# Design review: a minibinder for a thioredoxin family protein

The target was a thioredoxin family protein from Ornithobacterium rhinotracheale.

Target sequence: MVENYLNQSLTWEEYIAHINDVIANGDQSDDKYQYYDLNLKRIERLLKKTTLSPEQEERVKKLDKKVILFAITEGWCGDAAQILPVVEVLANQSPKLDTAFILRDSSDYIEHHLTNGGKSIPIVVGVDAETKEEIFVWGPRPEWAKTLLAEYKAGKMNHDEFVIELQKSYNKDKGNAIINEFLDLLEK

Starting binder sequence: MEYAVVWGDSEDDREEARDTIAAYKRQARRRGLSPEEAMAVLLELFARQYGEPPPEVREMAREIVRE

This is the structural model for those sequences.
């Protein structure tokens, strides 16, 4: 089942090329168009600045299973722009790890990984590269985001305040919690 | 949808603001806005979220939009 979706997947380079293509040639009247440029800048910054701590480097060295980190994503998604470059940096630290990317709206794969009935992204599926079995599902946000989302749903902040606080929290975390959460899953 | 500008005292928040302004500049050029028009819209967006922009924000925005 997952193998069919992997056959449709993009590499990281192809995913970035897709984002650049939308920026250059996309429909500027589309409500989501405005986010691709910002998200690309965020991706570029995170690729450059994300590093693993010495402890995290030691953990990644000990991984003994070949895993594909298979992301369901869209270039307009702000959370994906904060998470997926961190996942890419992590994967580059081990020959045991690869990444693959599929656009949420280009297939029905997201329907296998709904979050509370919704098509929330990014979703990262850990796939055993040898057996092609799905071994974990991560997403759409790191654990620390649950408190902030609960405050927003409770009406304690408006949408703009939530977006600002969420982004500030990503900037402060610098990918650290994301890396730890993926290492926790990969070590099981 | 409108950009939400992140601003604060930390270097991380300032770097995020620079990225937001740069992304907005690219979109404004594609829409044919002059540098002055782009600057006015960006400062209005900032003011909606934070009130009167500090001089530092105005100068950062001016530098990025002019380039």
């Amino acid at each position: 089942m997952v193998e069919n979706y992997l056959n449709q997947s993009l590499t990281w380079e192809e995913y970035i090329a897709h984002i650049n293509d939308v920026i250059a040639n996309g429909d500027q009247s589309d409500d989501k168009y405005q986010y691709y440029d910002l998200n690309l800048k965020r991706i570029e910054r995170l690729l450059k600045k994300t590093t693993l701590s010495p402890e995290q480097e030691e953990r990644v060295k000990k991984l003994d299973k070949k895993v594909i980190l298979f992301a369901i994503t869209e270039g307009w998604c702000g959370d994906a722009a904060q998470i997926l470059p961190v996942v890419e940096v992590l994967a580059n630290q081990s020959p045991k790890l690869d990444t693959a990317f599929i656009l949420r709206d280009s297939s029905d794969y997201i329907e296998h990984h709904l979050t509370n009935g919704g098509k929330s992204i990014p979703i990262v599926v850990g796939v055993d590269a040898e057996t092609k079995e799905e071994i974990f599902v991560w997403g759409p946000r790191p654990e620390w985001a649950k408190t902030l989302l609960a405050e927003y749903k409770a009406g304690k902040m408006n949408h703009d305040e939530f977006v600002i606080e969420l982004q500030k929290s990503y900037n402060k975390d610098k990918g650290n919690a994301i890396i730890n959460e993926f290492l926790d899953l990969l070590e099981k | 949808m409108e950009y939400a500008v992140v601003w604060g005292d930390s270097e991380d928040d300032r770097e995020e603001a620079r990225d937001t302004i740069a992304a907005y500049k690219r979109q404004a050029r594609r829409r044919g806005l002059s540098p002055e028009e782009a600057m006015a819209v960006l400062l209005e967006l900032f003011a909606r979220q934070y009130g009167e922009p500090p001089p530092e924000v105005r100068e950062m925005a001016r530098e990025i939009v002019r380039e």

All structures and outcomes were computed rather than measured, with each effect judged by comparing predicted interfaces.

## Round 1: Y3S, V6D, A23K, R30V

Together, Y3S, V6D, A23K and R30V were predicted to impair binding, and were dropped. The variant could not be placed reliably on the target. Binder Y3 had rested against target Q34 and L38, V6 against target Q167 and K168, and A23 against target D37 and L38. Lost nonpolar packing or crowding by lysine could explain the result.

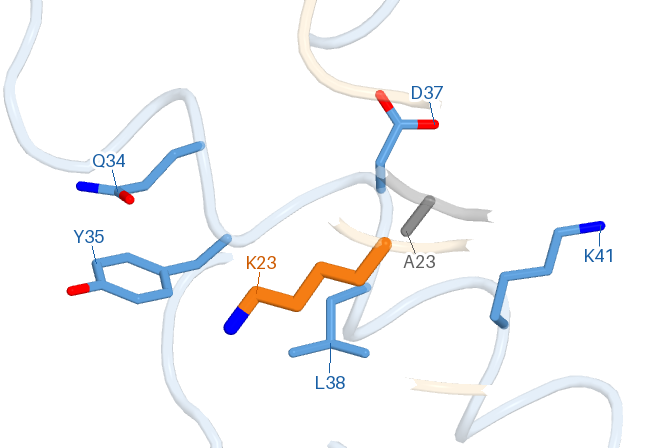
A23K, overlaid on the earlier pose near target D37, L38 and K41, with the old side chain gray, the new one orange and target residues blue. Each close-up shows one of several predicted models, with close polar atoms joined by dashes; the text goes by what most predictions agree on, which may be fewer bonds.

## Round 2: D12N, D13W, E15Q, Y50I

The D12N, D13W, E15Q, Y50I variant was predicted to bind worse, so the start remained the working design. No dependable complex emerged. In the binder's first helix, D12 and E15 had formed salt bridges with target K174 and K49, respectively. Neutral amides cannot keep such bridges, though the other changes may also have mattered.

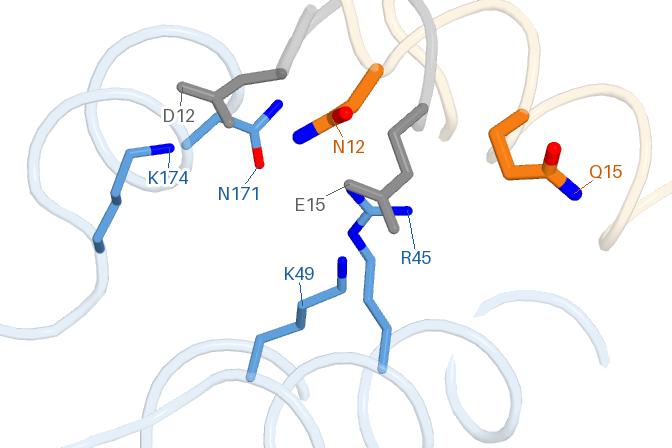
D12N and E15Q with target R45, K49, N171 and K174.

## Round 3: V5I

V5I produced much tighter predicted binding and entered the working design. In the binder's N-terminal loop, valine and isoleucine alike only grazed target I164. Elsewhere, binder E16 and R30 gained hydrogen bonds to target N171 and Y33, while binder M1 left target Y35. The extra carbon may have reseated the loop, but its own contacts did not explain the gain.

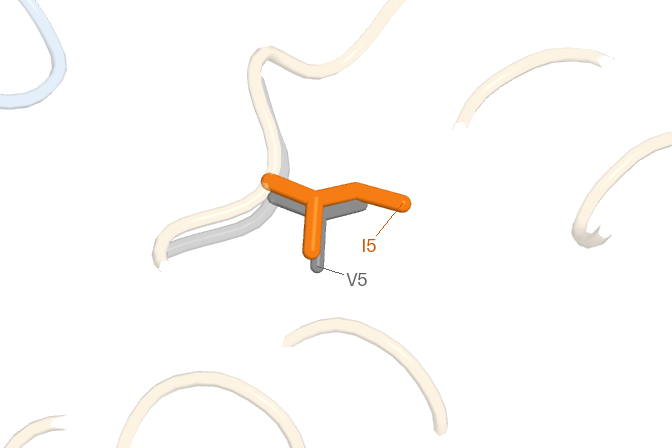
V5I, with no target residue near enough to show.

## Round 4: D13Y, E15W, E16Y, R30Y

Against the working design, the D13Y, E15W, E16Y, R30Y variant lost heavily on predicted affinity and was discarded. Its placement was uncertain. Aromatics replaced four charged residues, including binder E16, which had bridged target R42 and R45, and binder R30, which had paired with target D37. Lost charge pairing and added bulk were both plausible causes.

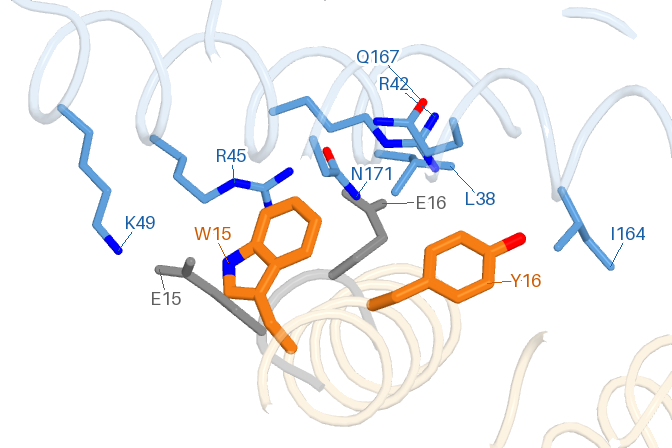
E16Y and E15W, overlaid on the earlier pose near target R42, R45, K49 and Q167.

## Round 5: Q27L

Predicted affinity after Q27L stood about level with that of the working design, which was retained. Binder Q27, in the first helix, had hydrogen-bonded to the backbone of target Q34. Leucine gave up that bond but lay against both target Y33 and Q34, apparently an even trade.

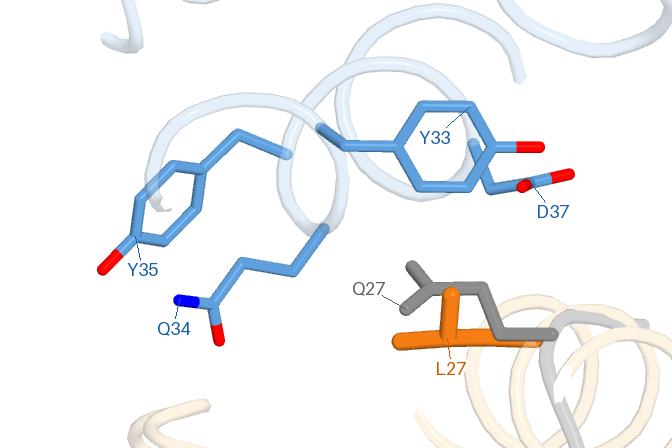
Q27L with target Y33, Q34, Y35 and D37.

## Round 6: E16S

The computed binding outcome for E16S was a large loss, and glutamate stayed. Binder E16 had made salt bridges to target R42 and R45 and hydrogen bonds to target Q167 and N171. Short, neutral serine merely brushed target R45 and N171. Because it came alone, this change strongly suggested that the arginine pair needed an acidic partner here.

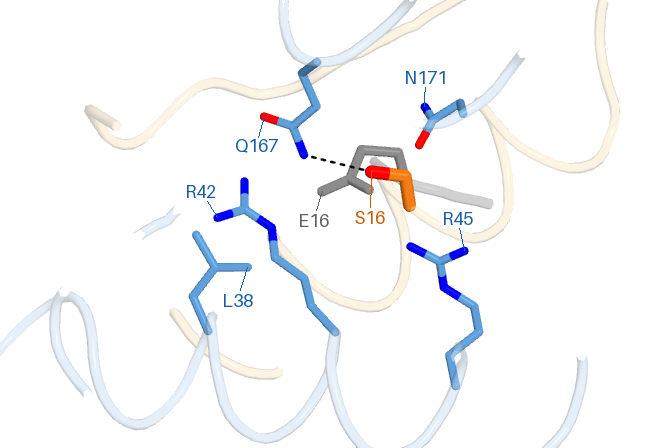
E16S with target R42, R45, Q167 and N171.

## Round 7: E2H, E16D

E2H with E16D was predicted to improve binding, and both were carried forward. Binder D16 kept the bridges to target R42 and R45 but lost glutamate's hydrogen bonds, suggesting that charge mattered more than reach. Binder position 2 bonded to target Q34 through its backbone before and after. Neither change could be credited separately.

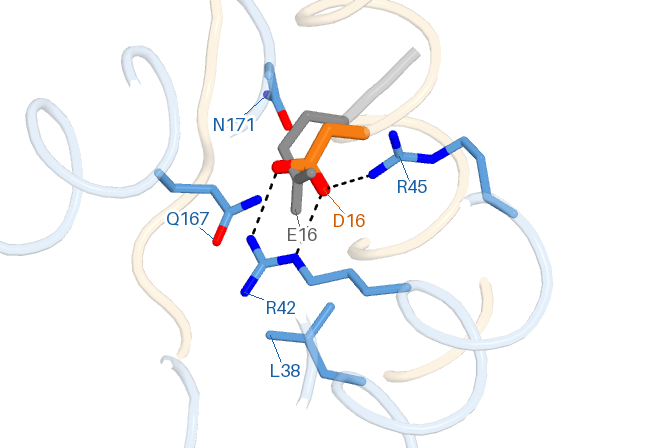
E16D with target R42, R45, Q167 and N171.

## Round 8: E15W, D19Q, Q49V

The E15W, D19Q, Q49V variant was predicted to bind about equally well and was not adopted. Binder positions 15 and 19 lost their salt bridges to target K49 and R45. Perhaps in compensation, tryptophan lay across target K41, R42 and R45, and binder D12 picked up a bridge to R45. Position 49, in the binder's second helix, stayed against target I164.

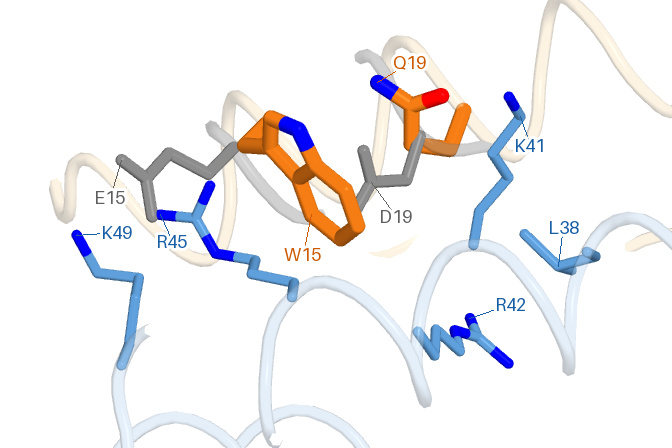
E15W and D19Q with target K41, R42, R45 and K49.

## Round 9: G8S, D19L, A22E, Q27L

G8S, D19L, A22E and Q27L produced tighter modelled binding, and all joined the working design. Binder L19 exchanged a salt bridge for packing against target K41 and R45, and binder E22 also met K41. Binder L27 again covered target Y33 and Q34, while S8 only skimmed target K168. Lysine and arginine have long hydrocarbon stems, so covering them may have helped, although no change was isolated here.

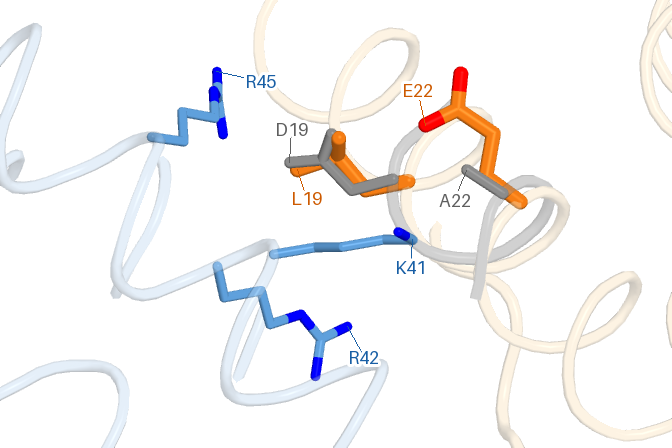
D19L and A22E with target K41, R42 and R45.

## Round 10: D13E, E15N, R31Y, Y50M

Against the working design, the D13E, E15N, R31Y, Y50M variant lost by a wide margin on predicted affinity and was set aside. It had no trustworthy bound structure. Binder D13 had contacted target K168 and N171, and E15 target R45, whereas binder R31 and Y50 had been peripheral. Disturbing the closer contacts was one possible cause.

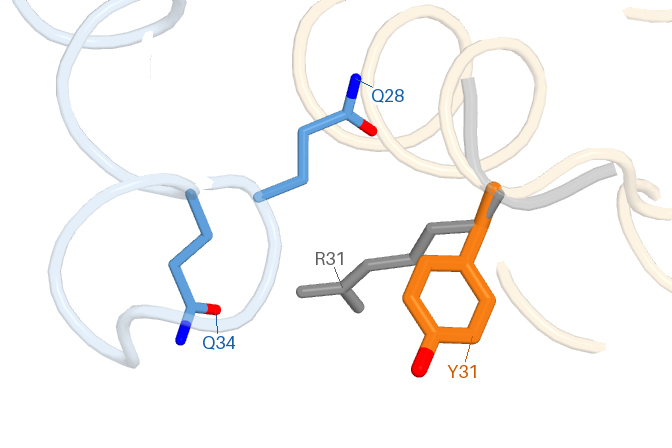
R31Y, overlaid on the earlier pose near target Q28 and Q34.

## Round 11: A23L, L27H

Predicted affinity after A23L and L27H stood below that of the working design, so neither was kept. Binder L23 touched the same target residues as alanine had: D37, L38 and K41. Binder H27 lost leucine's hold on target Y33 and Q34. That loss may have been responsible, or the bulkier L23 may have displaced its neighbours, since binder L19 and E22 also lost packing.

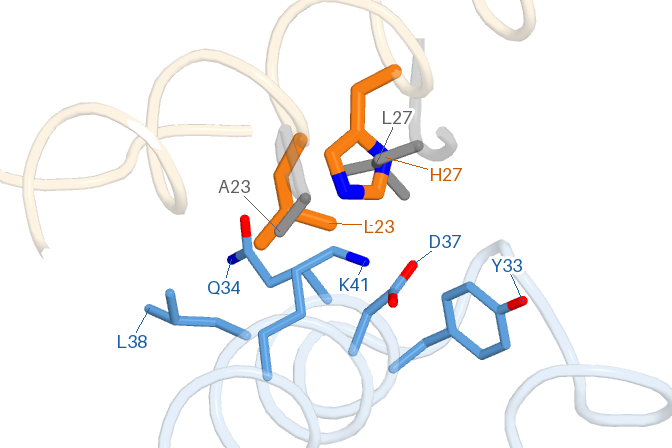
A23L and L27H with target Y33, Q34, D37, L38 and K41.

## Round 12: S34T, L42F, R62A

The predicted binding outcome for S34T, L42F and R62A was a gain, and all were carried forward. These binder positions, in a loop, the second helix and the third helix, made no lasting target contact before or after. Elsewhere, binder E22 gained a salt bridge to target K41, and binder A4 settled against target V163. Any effect was presumably indirect, perhaps through the binder's fold.

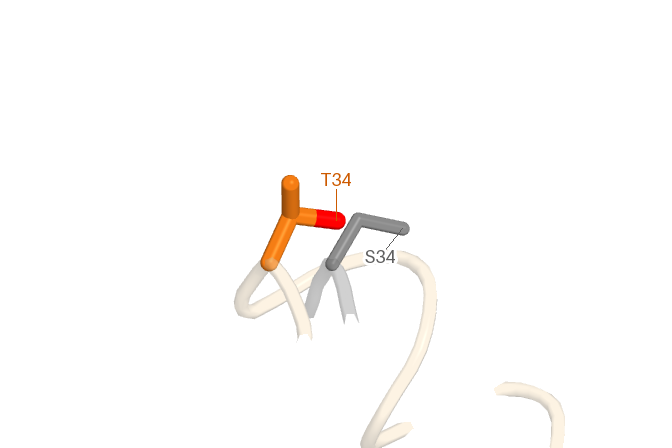
S34T, with no target residue near enough to show.

## Round 13: A4Y, V6Y, D12R, D16T

A4Y, V6Y, D12R and D16T were predicted to impair binding severely and were rejected. The complex could not be modelled with confidence. Binder D12 and D16 had paired with target K174 and R42, which arginine and threonine could not replicate. The tyrosines may also have crowded the binder's loop against target V163, I164, Q167 and K168.

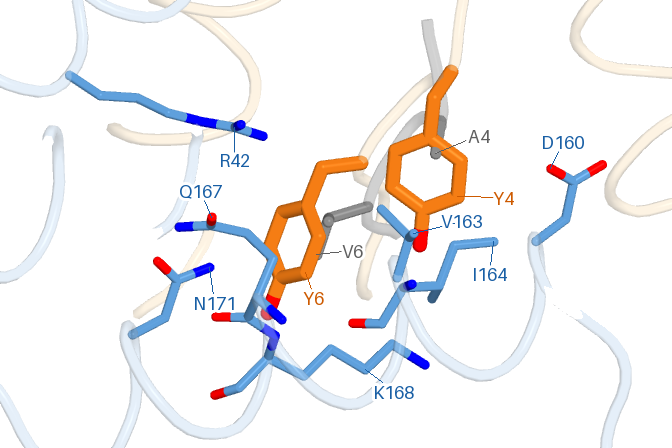
V6Y and A4Y, overlaid on the earlier pose near target V163, I164, Q167 and K168.

## Round 14: E15R

The E15R variant was expected to bind worse, and the working design stood. Binder R15 still lay against target R45, but now brought positive charges together, making repulsion a likely cause. Binder E22 also lost its bridge to target K41.

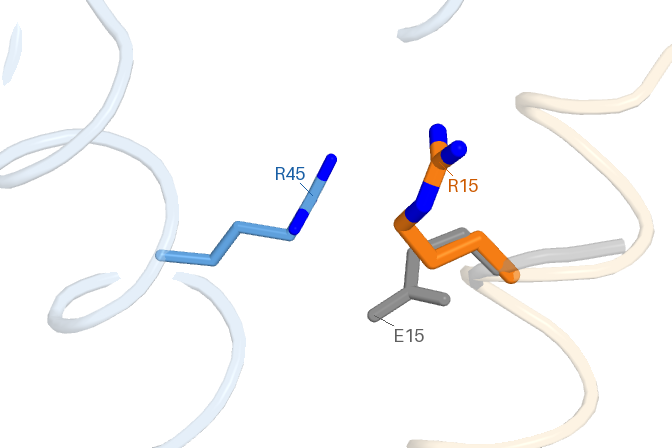
E15R with target R45.

## Round 15: D16L, L27I, R30M, R31A

D16L, L27I, R30M and R31A produced far looser predicted binding and were abandoned. No reliable placement was found. Binder D16 had paired with target R42, and binder R30 had engaged target D37 and Y33. Nonpolar replacements could supply neither salt bridge, which plausibly loosened both ends of the first helix.

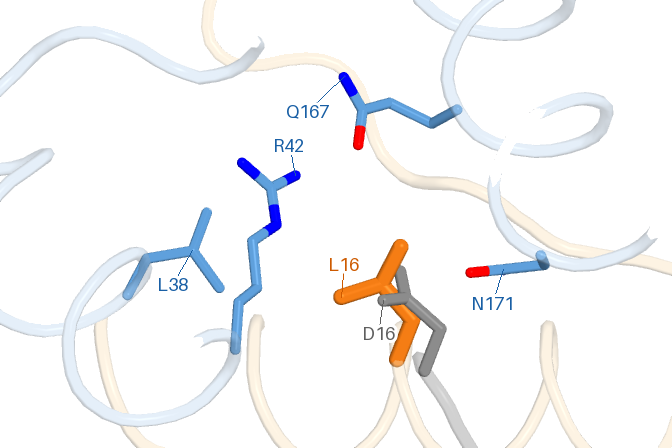
D16L with target L38, R42, Q167 and N171.

## Round 16: A4H

Against the working design, the A4H variant roughly tied on predicted affinity, and alanine stayed. Histidine preserved the loop's packing against target V163 and I164 and added a hydrogen bond to target D160. The cost of stripping water from those polar groups may have offset the new bond.

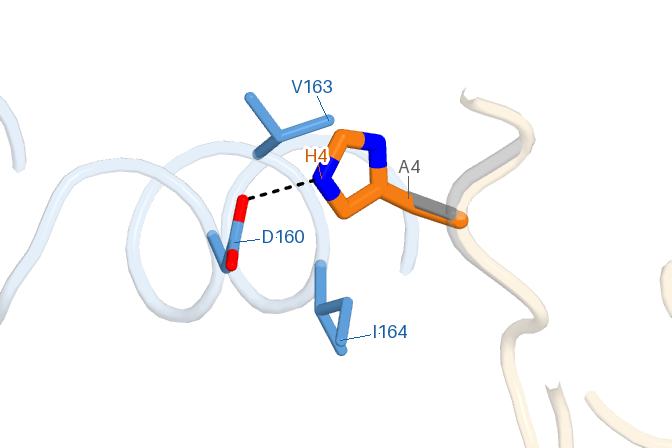
A4H with target D160, V163 and I164.

## Round 17: A4R, E67R

Computed affinity after A4R and E67R stood far below that of the working design, and both were dropped. Binder R4 lost contact with target V163 and I164, and binder W7 lost its backbone hydrogen bond to target K168. Position 67, the binder's C-terminus, had no stable target contact either way. Arginine probably suited the nonpolar patch poorly, though it was not tested alone.

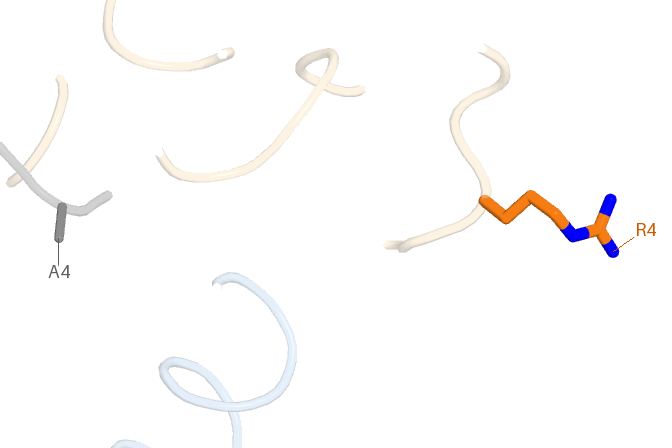
A4R, with the old binder overlaid on the new pose and no target residue near enough to show.

## The final design and what the target wants

The best design came from round 12 and was predicted to bind far better than the start, with a confidently modelled interface. It carried E2H, V5I, G8S, E16D, D19L, A22E, Q27L, S34T, L42F and R62A.

Final sequence: MHYAIVWSDSEDDREDARLTIEAYKRLARRRGLTPEEAMAVFLELFARQYGEPPPEVREMAAEIVRE

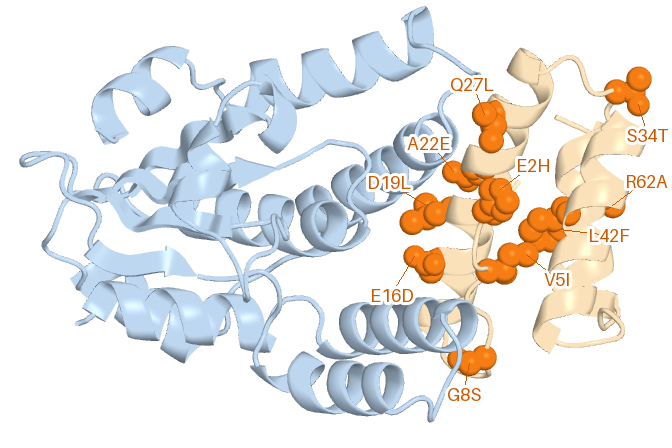
The final complex, with the target pale blue, the binder pale orange and side chains that differ from the start as orange spheres.

The predictions favored a first helix that matched the target's charges. The clearest need was an acid at binder position 16, facing target R42. Binder D12 and E22 paired with target K174 and K41, and binder R26 and R30 with target D37. Among these sat nonpolar binder residues: L19 over target K41, R42 and R45, a small A23 against target D37 and L38, and L27 against target Y33 and Q34.

In the binder's N-terminal loop, the predictions favored isoleucine over valine at position 5. They also kept aromatic Y3 against target Q34, Y35 and L38, with compact A4 and V6 along the target helix from V163 to K168.

The firmest things to avoid were removing the acid at binder position 16 and placing a positive charge at 15. Arginine at 4, larger residues at 23, and replacing binder D12 or R30 were also disfavored, but were tested only alongside other changes.